# Nanobody mutations against an SRPBCC family protein

The site on this SRPBCC family protein from a Deltaproteobacteria bacterium posed a problem of mixed chemistry. Its β-strands carried glutamates, arginines and lysines interspersed with a few valines. A binder had to cover the nonpolar patches while providing partners for the charged groups it shielded from water.

Target sequence: MTFEKEFVVGRPREEVVADLDDDRTFAAFFPDTRVTRKSERVRETSTPFRALGQSRAIRFVFETLPDGNVRFEKICDGNVWRSLEGEVKLEERPQGRTRVVLRMDGRTRTFVPEMTIRGPMRAQIEQMTRALRSRLETR

Starting nanobody (VHH): QVQLQESGGGLVQPGGSLRLSCAASGFTIRTATMRWYRQAPGEEREFVAFILSGSSYTNYADSVKGRFTISRDNGKNTLYLQMNSLKPEDTAVYFCVAWLGSRGTSWGQGTQVTVSS

Predicted starting complex, target first:
């Protein structure tokens, strides 16, 4: 299943690239997210979440590409996802603006129907989009 | 055209080792997230390992961690999976997978690994 969100910011692409390539931007995606730098271009995030009876963490790895775009994957150590991956693409627009595209694509494990996960996944990408927009629109 | 060709599968005794190779053409593997998946008879394809584009960051399924190592040789445009301490449960067809972001995902045809006495 694939979800995509986009928005435009009134800032040049090079400025948006710099703010996207910042630990605080990745930390903003979800509440209480810890960012660990694994290399110059690679960050891991860990976001705590509650399940009945257990504290768990949602973990992603993010890679900033040489062109400033970002690819990411969930570290799938639970029972829901076979894979969950995405990207943040930055496209120049006229008049010093930047189009920001957040895309996510996922496949659930066989015994997890995609229709049961579609709503939560949509909410997740909307949360990430709001955080990203807030972070990249702020001067 | 993106093509992935696996090799190196075979029959091996429990505790043995195999090294799988995946020759890539139509793209440069340093620009892709490269993955290994496997499929046992009667089961769905399952994640084994990935290595990120442009870096040495790797991740493994818990069932293979410590026994399997993913690597690549950018000069030969080839992805590897070193499999040590093999178990009967590792018996599967192993697939090389390339993720190129918006260009999508490409799969190899698979190579059979059989771990049996």
């Amino acid at each position: 299943m694939t979800f995509e969100k986009e928005f435009v910011v009134g800032r040049p692409r090079e400025e948006v690239v710099a703010d996207l390539d910042d630990d605080r931007t990745f930390a903003a995606f979800f509440p209480d997210t810890r960012v660990t730098r694994k290399s110059e271009r690679v960050r891991e995030t860990s976001t705590p979440f509650r399940a009945l009876g257990q504290s768990r963490a949602i973990r992603f790895v993010f890679e900033t590409l040489p062109d400033g775009n970002v690819r990411f994957e969930k570290i799938c150590d639970g029972n829901v996802w076979r894979s969950l991956e995405g990207e943040v693409k930055l496209e120049e627009r006229p008049q010093g603006r930047t189009r920001v595209v957040l895309r996510m694509d996922g496949r659930t494990r066989t015994f997890v129907p995609e229709m049961t996960i579609r709503g939560p996944m949509r909410a997740q990408i909307e949360q990430m989009t709001r955080a990203l927009r807030s972070r990249l629109e702020t001067r | 055209q993106v093509q992935l060709q696996e090799s190196g599968g075979g029959l091996v005794q429990p505790g043995g080792s195999l090294r799988l190779s995946c020759a890539a053409s139509g793209f440069t593997i340093r620009t892709a997230t490269m993955r290994w998946y496997r499929q046992a008879p009667g089961e769905e394809r399952e994640f084994v390992a990935f290595i990120l584009s442009g870096s040495s960051y790797t991740n493994y399924a818990d069932s293979v961690k410590g026994r399997f190592t993913i690597s690549r040789d950018n000069g030969k445009n080839t992805l590897y999976l070193q499999m040590n301490s093999l178990k009967p449960e590792d018996t599967a067809v192993y697939f090389c997978v390339a993720w190129l972001g918006s260009r999508g995902t490409s799969w190899g045809q698979g190579t059979q690994v059989t771990v049996s006495s």

All structures and effects on binding here were computed, so they are plausible estimates rather than measurements. Residues are numbered sequentially along each chain, not by an antibody scheme. Each design was made from the best one so far, called the reference, which was initially the starting nanobody.

## R103G

The sequence containing R103G was predicted to bind more tightly. Neither Arg103 nor its replacement in the binder's CDR3 made a lasting contact with the target. The binder's framework Glu44 gained a hydrogen bond to the backbone of target Thr110, but the contacts offered no direct explanation. R103G was carried forward.

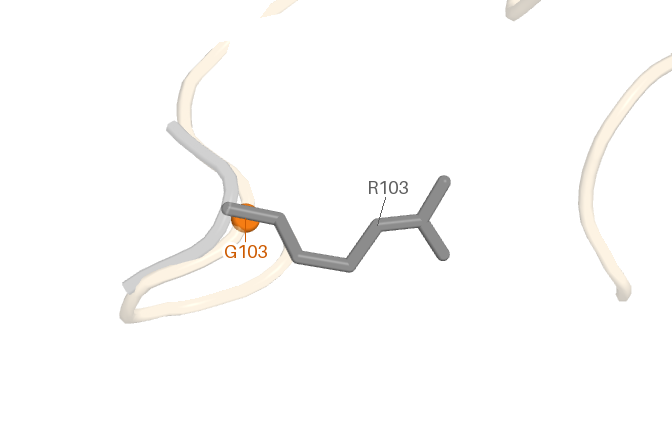
R103G, with no target residue near enough to draw; close-ups show the old side chain in gray, the new in orange and target residues in blue. Here and below, any dashes link polar atoms that lie close in one sampled model; the text counts only contacts that most of the models share.

## Y57M and T105G

Modelling placed Y57M with T105G far below the reference, and found no reliable binding arrangement. In CDR2, Tyr57 had rested against target Lys38, Val42, Glu44 and Val61 and hydrogen-bonded to that glutamate. Thr105 in CDR3 had only grazed target Glu85. Methionine lacks both ring and hydroxyl, making it the likelier cause, though the mutations were not separated.

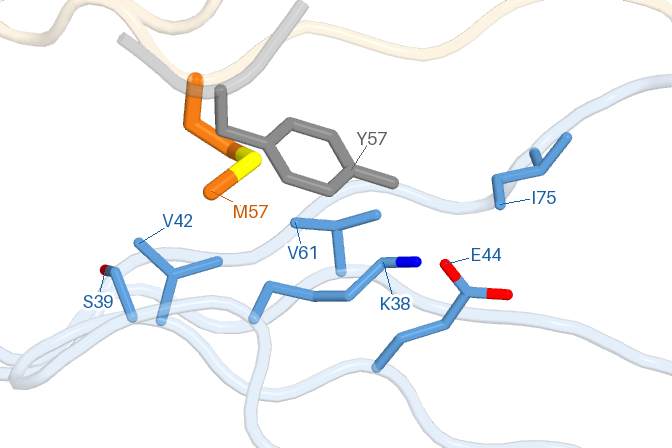
Y57M with target Lys38, Val42, Glu44 and Val61.

## G54A and L100Y

Versus the reference, G54A with L100Y was predicted to bind better. In CDR2, Ala54 formed a backbone hydrogen bond to target Glu63, which glycine had only brushed. In CDR3, Tyr100 lost the backbone bond that leucine had made to target Arg71, but neighbouring Trp99 gained one. Binder Phe50 also reached target Ile75, while binder Glu44 lost its bond to the Thr110 backbone. Alanine may have steadied its loop, but credit belonged to the pair, and both were kept.

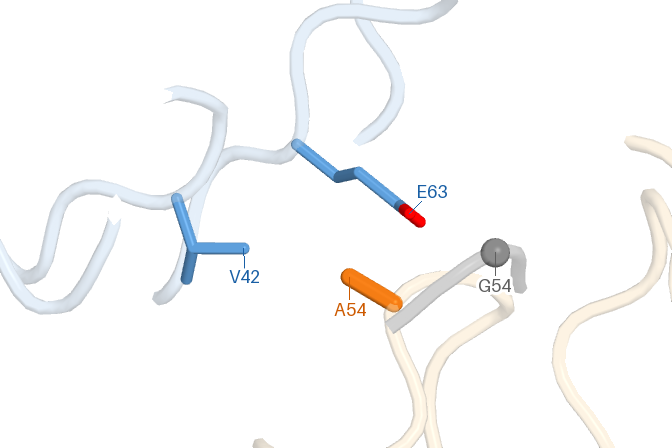
G54A with target Val42 and Glu63.

## N59E and S102G

Following N59E and S102G, the target was expected to be bound less well. In CDR2, Glu59 kept asparagine's contact with target Ile75 and formed a salt bridge with target Arg59. However, it placed a negative charge near target Glu44, which lost its hydrogen bond to binder Tyr57. In CDR3, Gly102 retained the backbone bond to target Glu87 but gave up serine's side-chain bonds to Glu87 and Lys89. Either mutation could have contributed, and neither was kept.

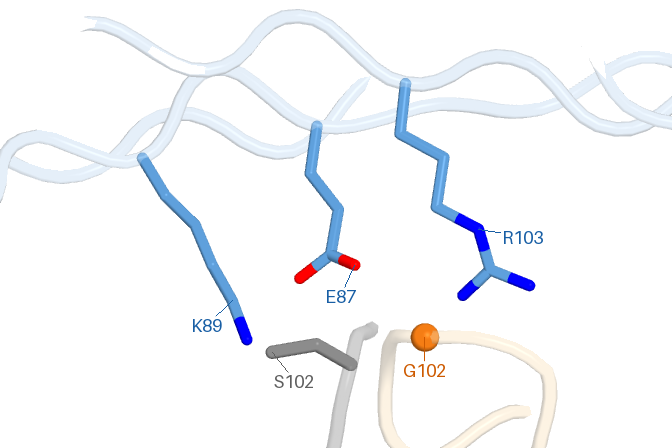
S102G with target Glu87, Lys89 and Arg103.

## Y100L and S102F

The design containing Y100L and S102F bound more tightly in the prediction. Restoring Leu100 brought back its backbone bond to target Arg71, replacing that of binder Trp99. Phe102 kept the backbone bond to target Glu87 and traded serine's side-chain bonds for packing against target Glu87, Lys89, Val101 and Arg103. Long charged side chains have nonpolar stems, which together with valine can seat an aromatic ring. Binder Glu44 also regained its bond to the Thr110 backbone. The pair was carried forward together.

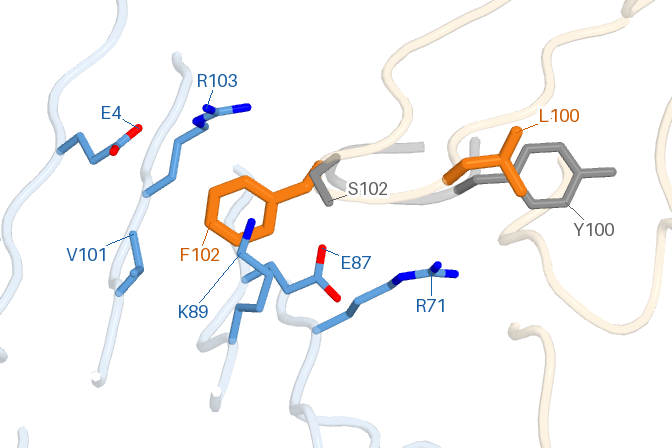
S102F and Y100L with target Glu4, Arg71, Glu87, Lys89, Val101 and Arg103.

## L52F and F102L

The calculation put L52F with F102L far below the reference. In CDR2, Phe52 kept leucine's contacts with target Val42 and Glu63 and extended to Val61, Phe62 and Glu73. Meanwhile, binder Phe50 lost target Val61 and binder Tyr57 lost target Glu44, suggesting crowding. Leu102 lost the backbone bond to target Glu87 and only skimmed the surface that phenylalanine had covered.

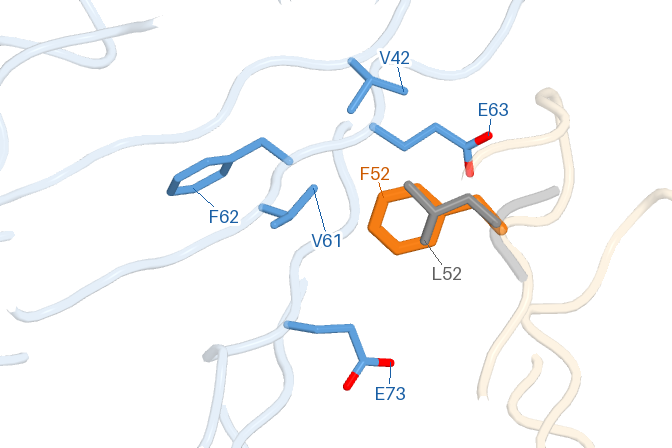
L52F with target Val42, Val61, Phe62, Glu63 and Glu73.

## T28A and N59E

Against the reference, T28A with N59E was predicted to bind worse. Position 28 in CDR1 made no sustained contact as either residue. Glu59 lay more closely against target Ile75 than asparagine had, but again approached target Glu44, this time without a salt bridge. Binder Tyr57 lost both its packing and its hydrogen bond with that glutamate, consistent with repulsion disturbing the area.

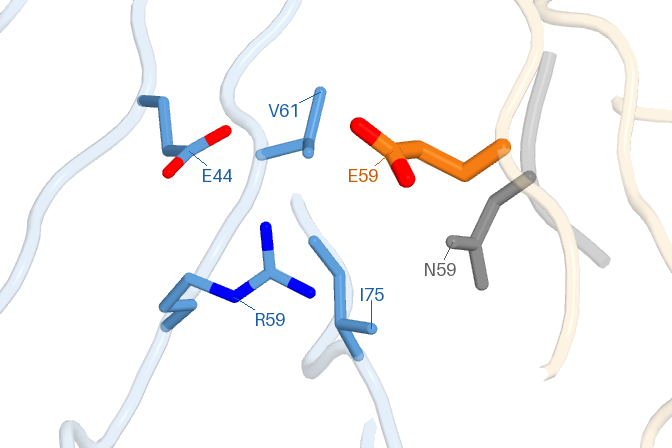
N59E with target Glu44, Arg59, Val61 and Ile75.

## S56G and F102G

After S56G and F102G, weaker binding was expected. Ser56 in CDR2 had made no stable contact, and glycine there just grazed target Glu63. Gly102 held the backbone bond to target Glu87 but left the ring's seat empty, a plausible source of the decline. Contacts also shifted elsewhere: binder Leu52 lost target Val42, while binder Ser53 gained a hydrogen bond to target Arg71.

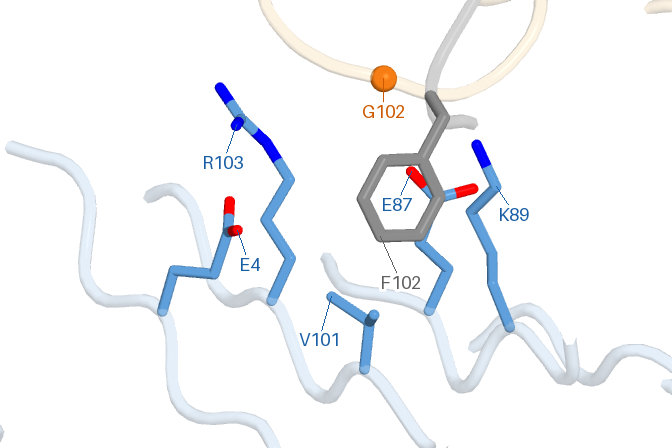
F102G with target Glu4, Glu87, Lys89, Val101 and Arg103.

## F102L

The sequence containing only F102L was predicted to bind far more loosely. Leucine preserved the backbone bond to target Glu87 but packed only against Lys89, losing the ring's packing with Glu87, Val101 and Arg103. Hydrophobicity alone seemed insufficient here, perhaps because a branched side chain could not span the patch as a flat ring did. This mutation could also account for the decline seen alongside L52F, leaving the effect of Phe52 unresolved.

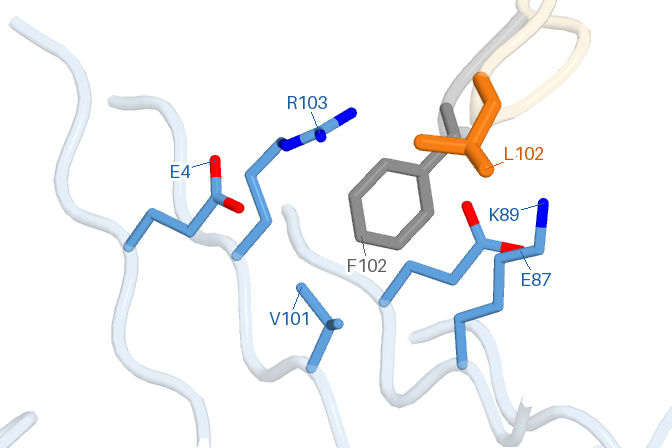
F102L with target Glu4, Glu87, Lys89, Val101 and Arg103.

## N59E

Modelling placed N59E alone far below the reference. Closer packing against target Ile75 again came with a like charge beside target Glu44. Binder Tyr57 lost its hold on that glutamate, and binder Glu44 lost its packing against target Arg82. Every design with Glu59 broke the Tyr57 hydrogen bond, supporting repulsion as the cause. The contacts did not explain why the decline was milder with T28A present.

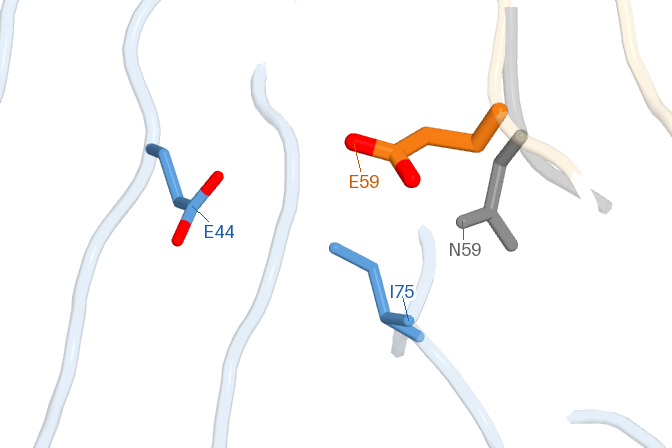
N59E with target Glu44 and Ile75.

## T31S and F102G

Compared with the reference, T31S with F102G bound worse in the model. Ser31 in CDR1 retained threonine's backbone bond to target Arg71. Gly102 again kept its backbone bond but lost all the ring's packing, and binder Trp99 lost a hydrogen bond to target Glu85. The missing ring was the likelier cause. Both Gly102 designs from this reference declined less than F102L, so side-chain size alone did not explain the results.

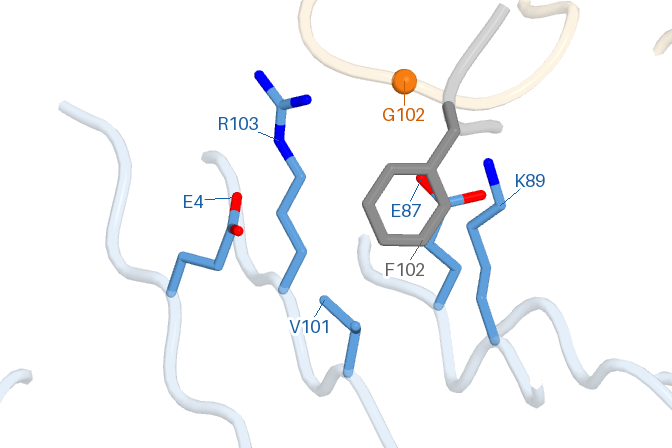
F102G with target Glu4, Glu87, Lys89, Val101 and Arg103.

## R35Y and F102Y

Following R35Y and F102Y, far poorer binding was predicted, with no dependable placement on the target. Arg35, assigned to CDR1, had formed salt bridges with target Glu73 and Glu85, which neutral tyrosine could not reproduce. Tyr102 added only a hydroxyl to the ring that had lain across target Glu87, Lys89, Val101 and Arg103. The lost charge seemed the larger disruption, but tolerance for Tyr102 remained unknown.

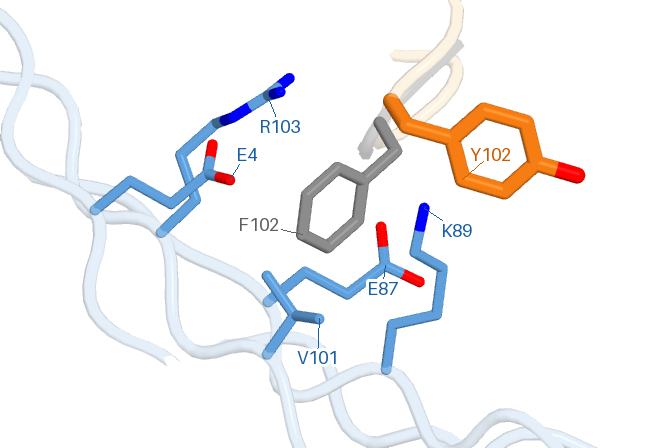
F102Y, laid onto the earlier design's pose, with target Glu4, Glu87, Lys89, Val101 and Arg103.

## R35W

The sequence containing R35W was expected to bind far more loosely, and the model could not settle on a complex. This design isolated position 35. Tryptophan, like tyrosine, offered bulk without the positive charge that had paired with target Glu73 and Glu85. Those carboxylates probably needed a counter-charge, although poor fit of the rings could also have contributed.

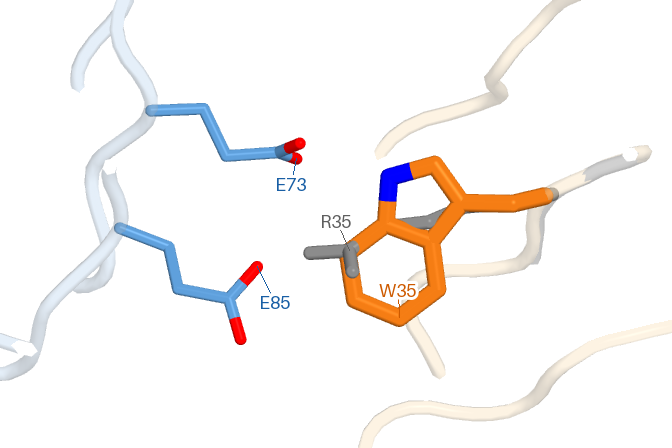
R35W, laid onto the earlier design's pose, with target Glu73 and Glu85.

## L52H and Y57N

The prediction put L52H with Y57N far below the reference and gave no trustworthy binding mode. Leu52 and Tyr57 had both covered target Val42, with leucine also contacting Glu63 and tyrosine reaching Lys38, Glu44 and Val61. Histidine and the shorter asparagine were more polar and presumably covered the valines poorly. Their separate effects were unknown.

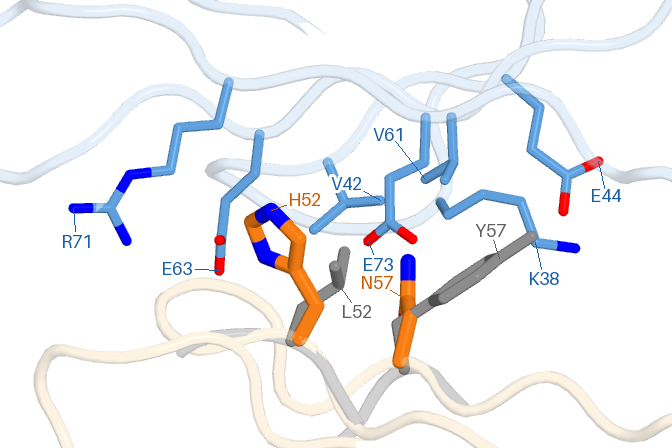
Y57N and L52H, laid onto the earlier design's pose, with target Lys38, Val42, Glu44, Val61 and Glu63.

## A54F and F102R

Versus the reference, A54F with F102R was computed to bind far worse. Phe54 kept the backbone bond to target Glu63, but its packing moved from that residue to Leu65 and Pro66. Arg102 lost both the ring's packing and the backbone bond to target Glu87, and brought a positive charge near target Lys89. Repulsion there was a plausible cause, though Phe54 could have contributed.

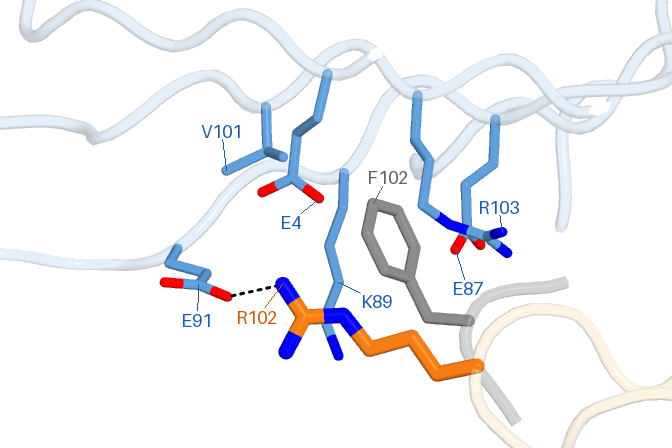
F102R with target Glu87, Lys89, Val101 and Arg103.

## L52Y and A54Y

After L52Y and A54Y, much weaker binding was expected, and no credible complex emerged. Leu52 had fitted against target Val42 and Glu63, while Ala54 had packed against Glu63 and bonded to it through the backbone. Two large rings so close together may have overfilled this space or reshaped CDR2.

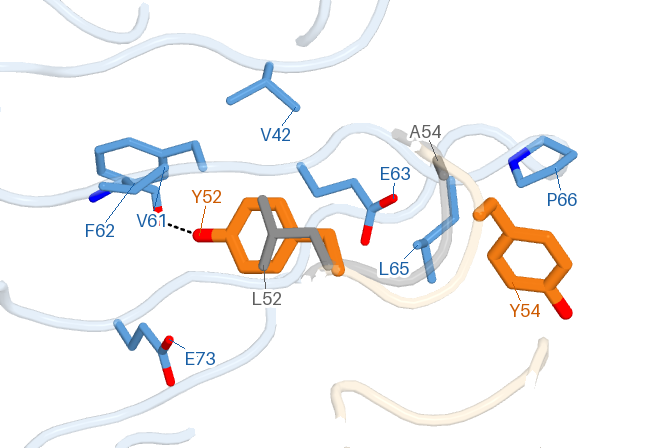
L52Y and A54Y, laid onto the earlier design's pose, with target Val42, Val61, Glu63, Leu65 and Pro66.

## S55Y and F102L

The design containing S55Y and F102L was predicted to bind far more loosely. Ser55 in CDR2 had lightly touched target Val42 and Glu63, whereas tyrosine found no lasting partner. Leu102 packed against only target Glu87 and Arg103 and lost its backbone bond, and binder Trp99 lost contact with target Gly86. Since F102L alone had caused a large decline, little could be concluded about Tyr55.

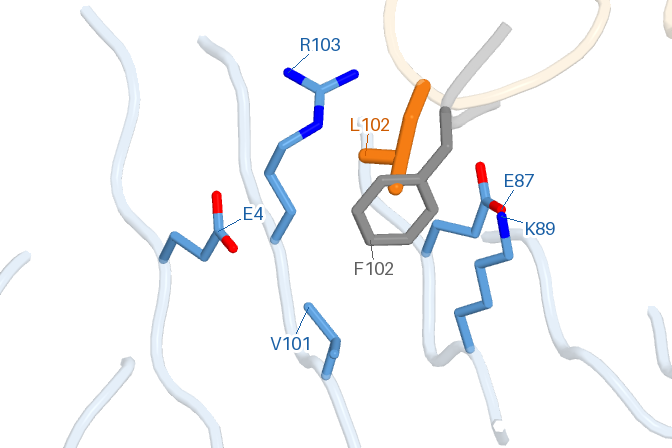
F102L with target Glu4, Glu87, Lys89, Val101 and Arg103.

## What this target wants from a binder

The best design carried G54A, S102F and R103G, with position 100 restored to leucine. It was predicted to bind far better than the starting nanobody, with a confidently modelled interface.

Final sequence: QVQLQESGGGLVQPGGSLRLSCAASGFTIRTATMRWYRQAPGEEREFVAFILSASSYTNYADSVKGRFTISRDNGKNTLYLQMNSLKPEDTAVYFCVAWLGFGGTSWGQGTQVTVSS

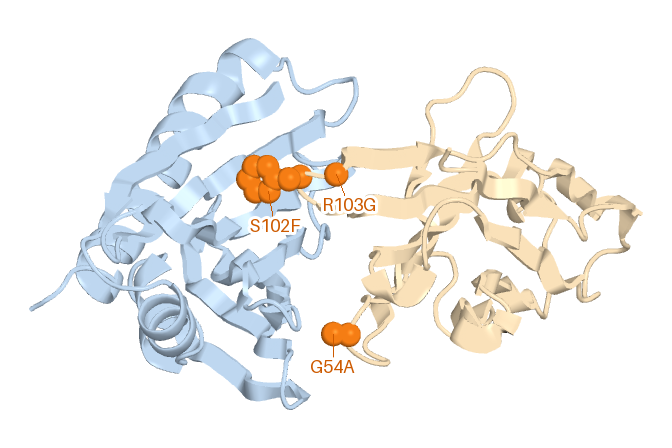
The final complex, with the target in pale blue, the binder in pale orange and side chains that differ from the start as orange spheres.

The predictions favored a positively charged arginine at binder position 35, paired with target Glu73 and Glu85, and a phenylalanine ring at 102, lying across target Glu87, Lys89, Val101 and Arg103. They also favored keeping Leu52 and Tyr57 over the target's valine patch, with the tyrosine hydrogen-bonded to target Glu44, although these positions were changed only in paired mutations. Small residues suited positions 54 and 103, and neutral asparagine suited 59.

Backbone hydrogen bonds supported the interface, from binder Thr31 and Leu100 to target Arg71, from Ser53 and Ala54 to Glu63, and from Phe102 to Glu87. Binder Phe50 covered target Val61 and Glu73, binder Trp99 lay against Arg71, Glu85 and Gly86, and framework Glu44 engaged Arg82 and Thr110. Those three side chains were never varied.

The predictions most clearly disfavored tryptophan at 35, glutamate at 59 and leucine at 102. Paired mutations also argued, less firmly, against glycine or arginine at 102, large rings at 52 and 54, and removing the ring at 57.